# An antibody Fv against the antitoxin HigA-1

A lysine projecting from a helix of the Corynebacterium antitoxin HigA-1 sat between heavy-chain aspartates of the starting antibody, and the binding site spread outward from there. All structures and outcomes here came from computational prediction, with no experimental check.

Target sequence: MSNSLTTTDTNNHADTEITPAPHPGEILALEFLEPMNLTQYRLAQDIGVAESQISKLIHGKISLTAPLAVRLAAYFGNSAEFWSGIQQSYDLFHARLTIDVSNIPTRKIA

Starting Fv: VH: QVQLQQSGAELARPGASVKLSCKASGYTFTKYDISWVKQRTGQGLEWIGENDPENGETYHNEKFRGKATLTADKSSSTAYVQLSSLTSEDSAVYFCARVDLSDSLDYWGQGTLVTVSA VL: DVLMTQTPLSLPVSLGDQASISCRSSQSLVLSKYRKDLEWYLQKPGQSPKLLIYKVSDRASGVPDRFSGSGSGTDFTLKISRVEAEDLGVYYCFQNLGRPATFGGGTKLEIK

A model of the two together, with the target as the first chain:
């Protein structure tokens, strides 16, 4: 999966940096596995999932599902909402890059 | 001694279907995906897709969607690609390869030649 | 699709020479420490491809240290410090970060 910024992001560079929302697999690898010296194999064994699923998550090949978020939260002692939130931010960032809403009217409640 | 043993050469007519097999041994079959790669004679390599034998998910090159169907049988440790509606453009050697946990194709089958001729 | 462009198409060498093969991708293949996905494969005549290098620069098991990979972003190089007869064949670069996964067009390493 490509992680490069595209031409659809050019107008977001005015006075602010726009940071792409990271895939949750990148957060798992860089903020949890690496600092804790924890292998993909050990994580997979300890939370009861296939090692290939952890590998695919880390490589951005699959989404982090709610069941997996629950397992990771239990293991790392944080919330399932932390993990699901990262996935949601990732999904919304990429959806905004691809979905043209210019022809969608805004309906206001009177 | 990871090994991927592919089925023998196929000779088919246009419009037919063939199903190629790739039997894995020397590792836990369901822990690694299987990719399929096409090579026409004297040509380069083309990725067809990848199948997860644990859960049955497939990831296809859009070029091959509808042409190639990837499956696996856990009980026999065998991956399959079925090629449908064959044309002369489908004549090629087809390789299976194991996808390791670094996302590399670390072990390859010997290839199966498919020849489509009228 | 991520386009992978290899140069040269053919690389004639004498045994013992250094060889250098280039691969350029249409998109970055080095995104983080854990998301480096550029590989090199060697296919000898009549054989299936064999993994040489993964993660840009890591040698696969059993691959001699005369093979080295380097590069970043979109530009990658495979070097062979002293070509031996068993090194002859077609070299392919490969990415499996973007879908579909794609191969380069190949570089044939052959004797002058």
């Amino acid at each position: 999966m490509s992680n490069s910024l595209t031409t659809t992001d050019t107008n977001n560079h005015a006075d602010t940096e726009i940071t792409p929302a990271p895939h949750p697999g990148e957060i798992l690898a860089l903020e949890f596995l690496e600092p804790m010296n924890l292998t993909q194999y050990r994580l997979a064994q300890d939370i009861g999932v296939a090692e290939s699923q952890i590998s695919k998550l880390i490589h951005g090949k699959i989404s982090l599902t709610a069941p997996l978020a629950v397992r990771l939260a239990a293991y790392f002692g944080n919330s399932a909402e932390f993990w699901s939130g990262i996935q949601q931010s990732y999904d919304l960032f990429h959806a905004r890059l691809t979905i043209d809403v210019s022809n969608i009217p805004t309906r206001k409640i009177a | 001694q990871v090994q991927l043993q592919q089925s023998g050469a196929e000779l088919a007519r246009p419009g037919a279907s063939v199903k190629l097999s790739c039997k894995a041994s020397g590792y836990t079959f369901t822990k690694y995906d299987i990719s399929w790669v096409k090579q026409r004679t004297g040509q380069g390599l083309e990725w067809i897709g990848e199948n997860d034998p644990e859960n049955g998910e497939t990831y296809h090159n859009e070029k091959f969607r509808g042409k190639a169907t990837l499956t696996a049988d856990k009980s026999s440790s065998t991956a399959y690609v079925q090629l449908s509606s064959l044309t002369s453009e489908d004549s090629a050697v087809y390789f299976c390869a194991r996808v390791d946990l670094s996302d590399s194709l670390d072990y390859w089958g010997q290839g199966t030649l498919v020849t489509v001729s009228a | 699709d991520v386009l992978m462009t290899q140069t040269p198409l053919s690389l004639p060498v004498s045994l013992g020479d250094q060889a250098s093969i280039s691969c350029r991708s249409s998109q970055s293949l080095v995104l983080s420490k854990y998301r480096k996905d550029l590989e090199w494969y060697l296919q000898k005549p009549g054989q299936s491809p064999k993994l040489l290098i993964y993660k840009v620069s890591d040698r696969a098991s059993g691959v001699p240290d005369r093979f080295s990979g380097s590069g970043s972003g979109t530009d990658f190089t495979l070097k062979i410090s002293r070509v031996e007869a068993e090194d002859l064949g077609v070299y392919y670069c490969f990415q499996n970060l973007g879908r579909p996964a794609t191969f380069g067009g190949g570089t044939k390493l052959e004797i002058k």

HC and LC mark the antibody's heavy and light chains, each numbered sequentially, and residues without a prefix belong to the target. Each mutant was built on the baseline, the best design up to that point.

That lysine, K56, formed salt bridges with HC D33 and HC D52. HC L101 lay against E51, S52 and S55, while HC D103 and LC N96 engaged the loop residue K61. On a neighbouring helix, LC Y34 covered A29, L30 and E34.

## The K56 helix and its edges

The predicted outcome of HC K31S, HC D33T, HC L101K and LC R35T was a loss of engagement. The mutant had no reliable placement, so its contacts could not be read. Threonine could not replace the salt bridge from HC D33 to K56, and lysine added charge where leucine had packed, making both plausible causes.

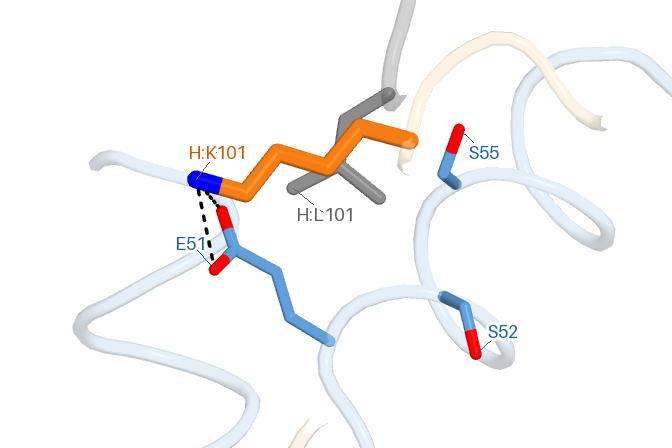
HC L101K beside E51, S52 and S55, with the old side chain in gray, the new one in orange and target residues in blue. The close-ups each come from a single predicted structure, whose polar contacts are dashed; a bond that most other predictions lack is treated as absent in the text.

Predicted binding after HC L101D, LC L31I, LC Y34K and LC R99K was reduced, again without a dependable pose. Charges replaced both the leucine near E51 and the tyrosine over A29 and L30. Burying a charge is costly, which may explain the drop.

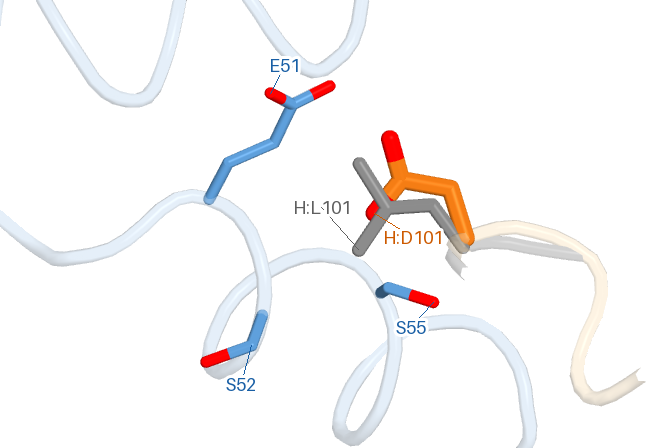
HC L101D laid onto the earlier pose, with E51, S52 and S55.

The mutant with HC E54F, HC E57D and LC D37S looked like a far better binder in the prediction, and became the baseline. In CDR-H2, the glutamate at HC 54 had made no lasting contact, whereas phenylalanine rested on A50, a small nonpolar surface suited to a ring. The other mutated positions stayed off the target, while LC N96 and LC R99 gained hydrogen bonds to K61. Shedding negative charge might also have helped, but no mutation was tested alone.

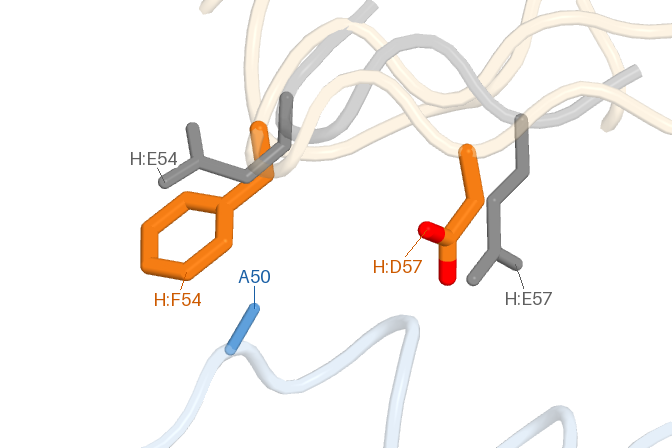
HC E54F and HC E57D, shown with A50.

Once HC D33Q, LC L31S, LC R35H and LC N96Q were in, expected affinity was much lower, and no trustworthy complex emerged. In the baseline, HC D33 paired with K56, LC R35 hydrogen-bonded to Y90 and LC N96 to K61. Changing charge or reach at all these positions probably disturbed that polar network.

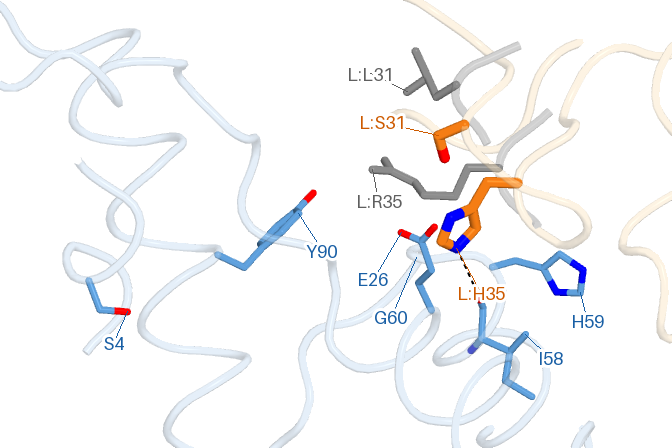
LC R35H and LC L31S, with target residues including S4, E26, H59 and Y90.

For HC D57E, HC L101I, LC L31P and LC L97G, the computed outcome was a large loss, with the pose unresolved. Only HC L101 had been making substantial contact, including a backbone hydrogen bond to S55. Isoleucine's branching, or proline and glycine in the light-chain loops, could have altered loop shape.

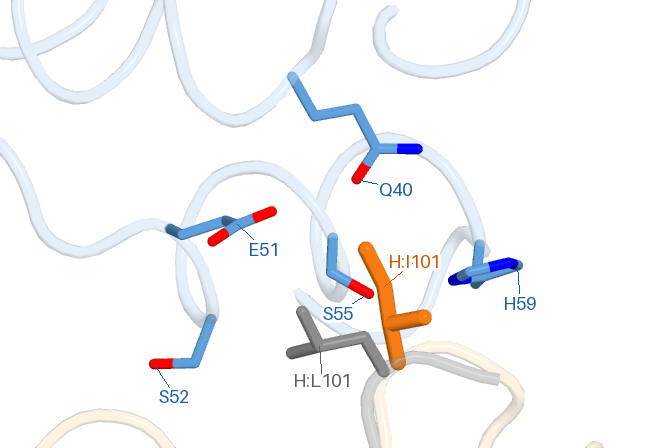
HC L101I laid onto the earlier pose, near E51, S52, S55 and H59.

## CDR-L1 and the patch around A29, L30 and E34

Modelled binding after HC K31V, HC L101H, LC Y34F and LC N96M fell sharply, and the antibody found no convincing position. Valine could not keep the baseline's salt bridge from HC K31 to E51. Phenylalanine lacked the hydroxyl that LC Y34 offered E34, and methionine lacked the amide of LC N96 beside K61.

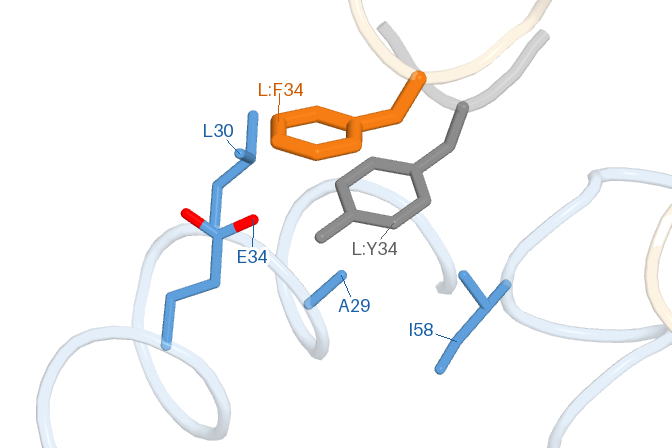
LC Y34F laid onto the earlier pose, with A29, L30, E34 and I58.

The mutant carrying HC K31R, HC F54A, LC Y34F and LC N96S looked like a far worse binder in the model. Arginine kept the E51 salt bridge. LC F34 still covered A29, L30, E34 and I58 but lost the hydrogen bond to E34, while HC A54 only grazed A50 and LC S96 gave up the hydrogen bonds to K61. The missing polar contacts were a plausible cause, though not a proven one.

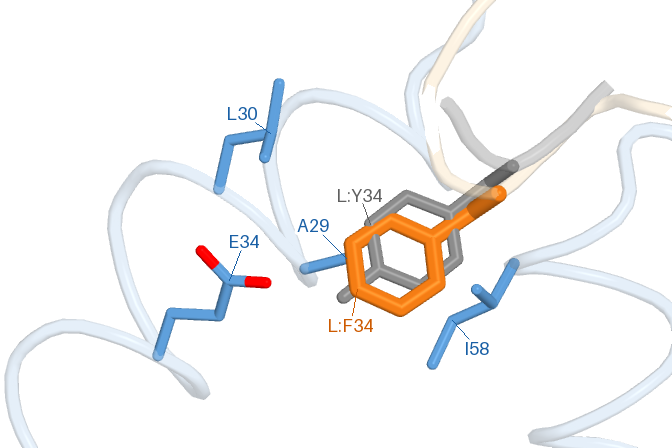
LC Y34F against A29, L30, E34 and I58.

With HC T30H, LC Y34I and LC R99Q in place, predicted affinity was much lower and the pose shifted. Isoleucine retained only A29 from the tyrosine's broad footprint, and glutamine merely brushed K61, whose backbone the arginine had bonded. HC 30 stayed clear of the target, which pointed toward the light-chain mutations.

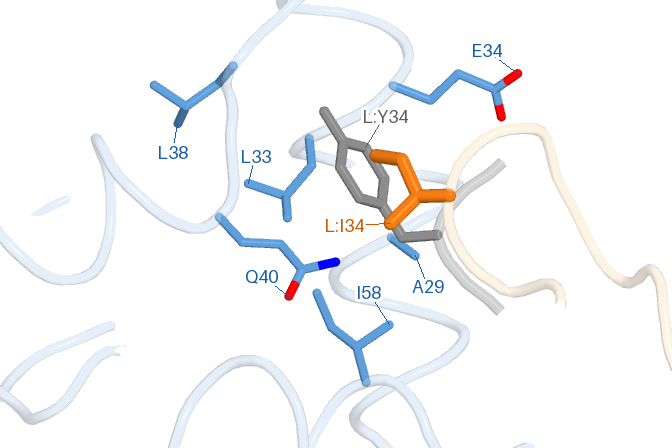
LC Y34I with the old binder laid onto the new pose, near A29, L33, E34 and I58.

The predicted outcome of LC Y34G alone was a large loss, with no credible pose. Glycine removed both the ring over A29, L30 and I58 and the hydroxyl directed at E34. This isolated mutation suggested that the tyrosine was an anchor.

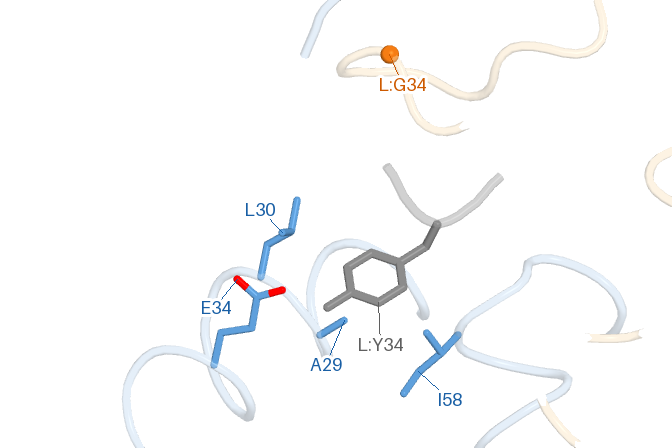
LC Y34G laid onto the earlier pose, with A29, L30, E34 and I58.

## CDR-H2 beside A50 and K56

Computed binding after HC D52G, HC Y59L, HC L101F and LC S28F was reduced. Phenylalanine preserved the contacts of HC L101, HC L59 touched K56 as well as I62, and LC F28 stayed off the target. The clearest casualty was the salt bridge from HC D52 to K56, and a new one from HC E50 apparently did not compensate.

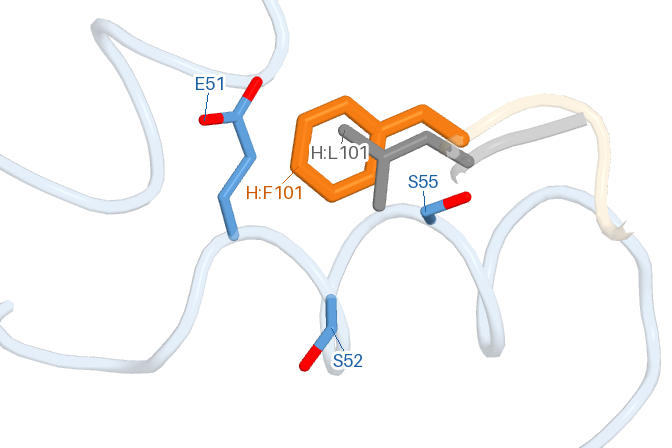
HC L101F beside E51, S52 and S55.

The mutant with HC F54W, HC Y59A and LC K33Y looked like a worse binder in the prediction. Tryptophan spread beyond A50 to V49 and Q53, but alanine no longer reached I62, and tyrosine forfeited the salt bridge from LC K33 to E34. LC R99 also loosened its hold on K61. These losses seemed to outweigh the larger ring's coverage.

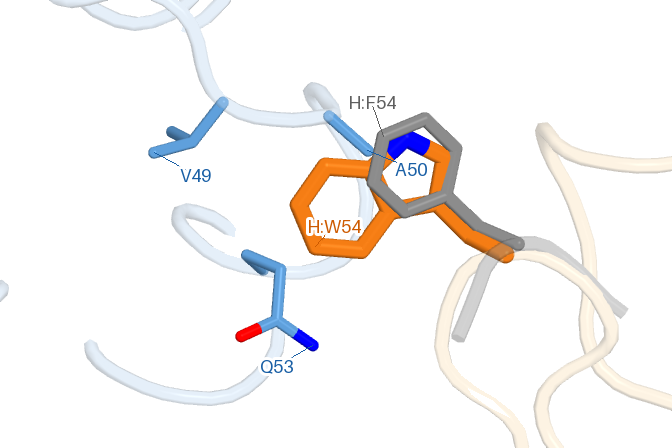
HC F54W with V49, A50 and Q53.

## The K61 loop and its flanks

Once LC R99W was in, predicted affinity was higher, and this single mutant became the baseline. The CDR-L3 arginine had bonded to the backbone of K61 but placed its positive charge near that lysine's. Tryptophan lay against K56, K61 and I62 instead. Lysines have long hydrocarbon stems, so the ring probably gained nonpolar contact while relieving repulsion. HC D103 also picked up a hydrogen bond to H59.

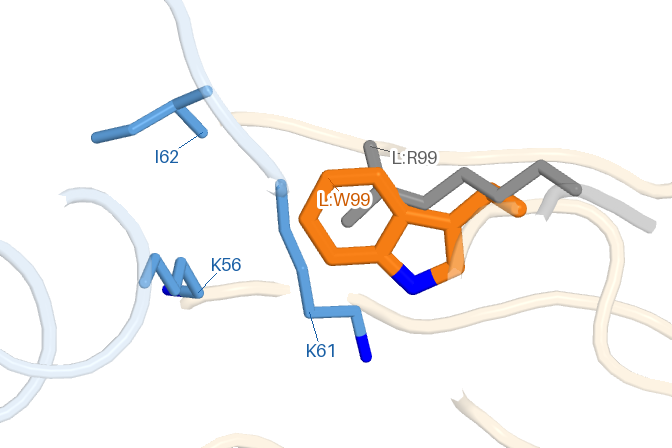
LC R99W with K56, K61 and I62.

On this baseline, the computed outcome of LC Y34G alone was a large loss. A pose was available this time, and glycine made none of the tyrosine's contacts. LC K33 moved against L30, but apparently could not stand in for the ring.

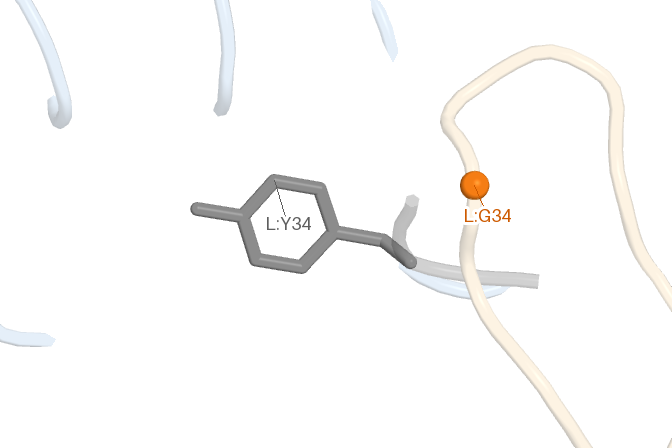
LC Y34G, with the old binder laid onto the new pose.

Predicted binding after HC T30E, HC Y59D and HC L101A dropped steeply, leaving no reliable pose. Alanine was too short to reproduce the leucine's packing on E51 and S52. The other positions had only skimmed the target, though their added negative charge could also have contributed.

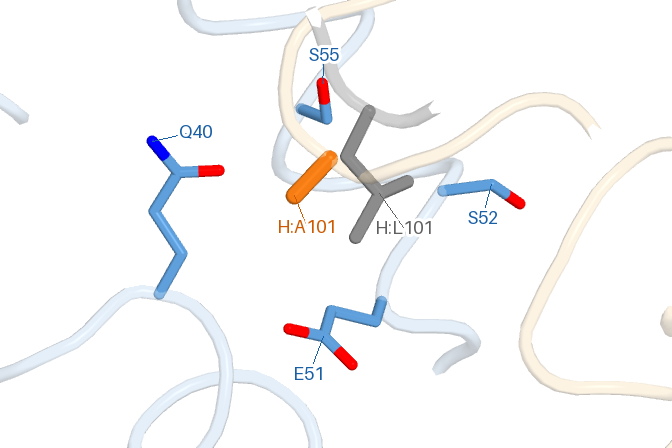
HC L101A near E51, S52 and S55.

The mutant with HC F54E, HC D103I, LC K33E and LC W99R looked like a worse binder in the model. Arginine brought positive charge back beside K61, while HC I103 touched H59 but lost the aspartate's salt bridge to K61. LC E33 let go of E34, as like charges would, and HC E54 still contacted A50. Reversing the tryptophan mutation probably accounted for part of the decline.

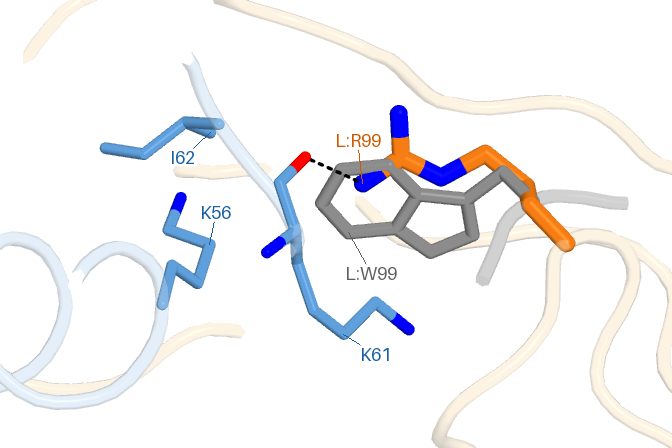
LC W99R with K56, K61 and I62.

With HC E50K, HC Y59E and HC D103Q introduced, expected affinity was much lower and the placement uncertain. HC E50 and HC Y59 had both bordered K56, so a lysine at HC 50 may have repelled it. Glutamine also removed the charge pairing HC D103 with K61.

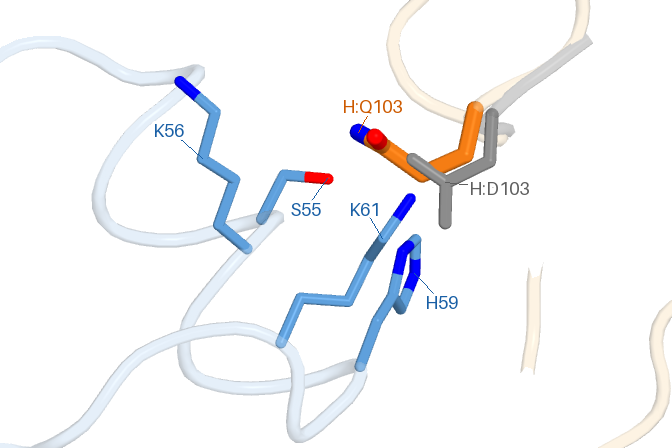
HC D103Q laid onto the earlier pose, with S55, K56, H59 and K61.

The predicted outcome of HC F54A, HC D103I, LC D58N and LC N96D was an improvement, and the mutant became the baseline. HC A54 only grazed A50 and S52, while HC I103 and LC N58 had no lasting contact. LC D96 kept the backbone hydrogen bond to K61, and its charge may have suited that lysine, although no salt bridge appeared. Meanwhile HC L101 moved from E51, S52 and S55 to K56, H59 and K61, HC Y59 settled on K56, and HC D52 bonded to S52. The gain may have come from this rearrangement, since HC F54A and HC D103I had each appeared in a losing mutant.

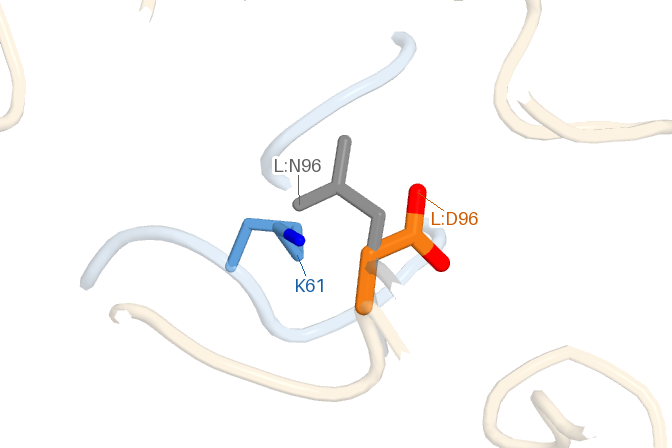
LC N96D beside K61.

Modelled binding after HC L101Y, LC L97E and LC W99D was greatly reduced. Tyrosine kept the leucine's new packing but lost its backbone hydrogen bond to H59. Neither new acid held the target, so the tryptophan's coverage of K56, K61 and I62 vanished. The links from HC K31 to E51 and LC R35 to Y90 disappeared too.

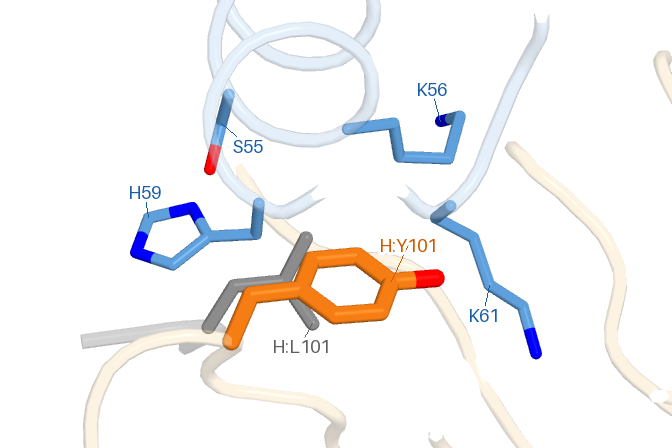
HC L101Y with S55, K56, H59 and K61.

## The whole interface

The best design carried HC E54A, HC E57D, HC D103I, LC D37S, LC D58N, LC N96D and LC R99W. It was predicted to bind far better than the start, with a confidently modelled interface.

Final Fv: VH: QVQLQQSGAELARPGASVKLSCKASGYTFTKYDISWVKQRTGQGLEWIGENDPANGDTYHNEKFRGKATLTADKSSSTAYVQLSSLTSEDSAVYFCARVDLSISLDYWGQGTLVTVSA VL: DVLMTQTPLSLPVSLGDQASISCRSSQSLVLSKYRKSLEWYLQKPGQSPKLLIYKVSNRASGVPDRFSGSGSGTDFTLKISRVEAEDLGVYYCFQDLGWPATFGGGTKLEIK

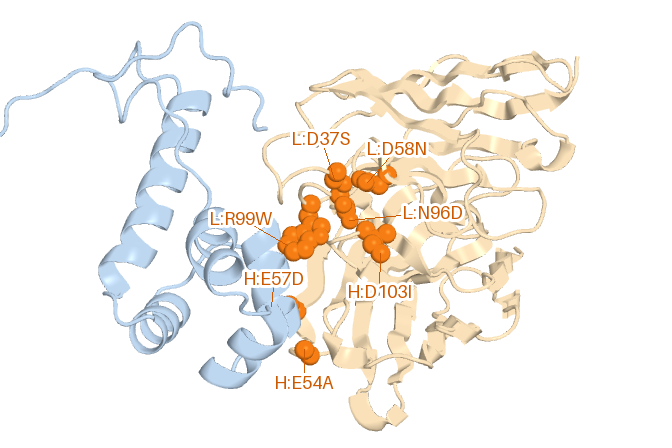
The final complex, with the target in pale blue, the binder in pale orange and side chains that differ from the start as orange spheres.

The predictions most clearly favored two aromatics, each tested by a single mutation: tyrosine at LC 34, covering A29, L30 and I58 while bonding to E34, and tryptophan at LC 99, lying across K56, K61 and I62.

Support for the rest came from combined mutations and modelled contacts. It favored aspartates at HC 33 and HC 52 for K56, lysines at HC 31 and LC 33 for E51 and E34, and arginine at LC 35 for Y90. Tyrosine at HC 59 and leucine at HC 101 supplied packing around K56, and aspartate or asparagine at LC 96 held a backbone hydrogen bond to K61. Neither a ring at HC 54 nor an acid at HC 103 was required.

The predictions argued against shrinking LC Y34, placing positive charge beside K61 and removing the acids around K56. Every mutant that replaced HC L101 also fared worse, although that change was never tested alone.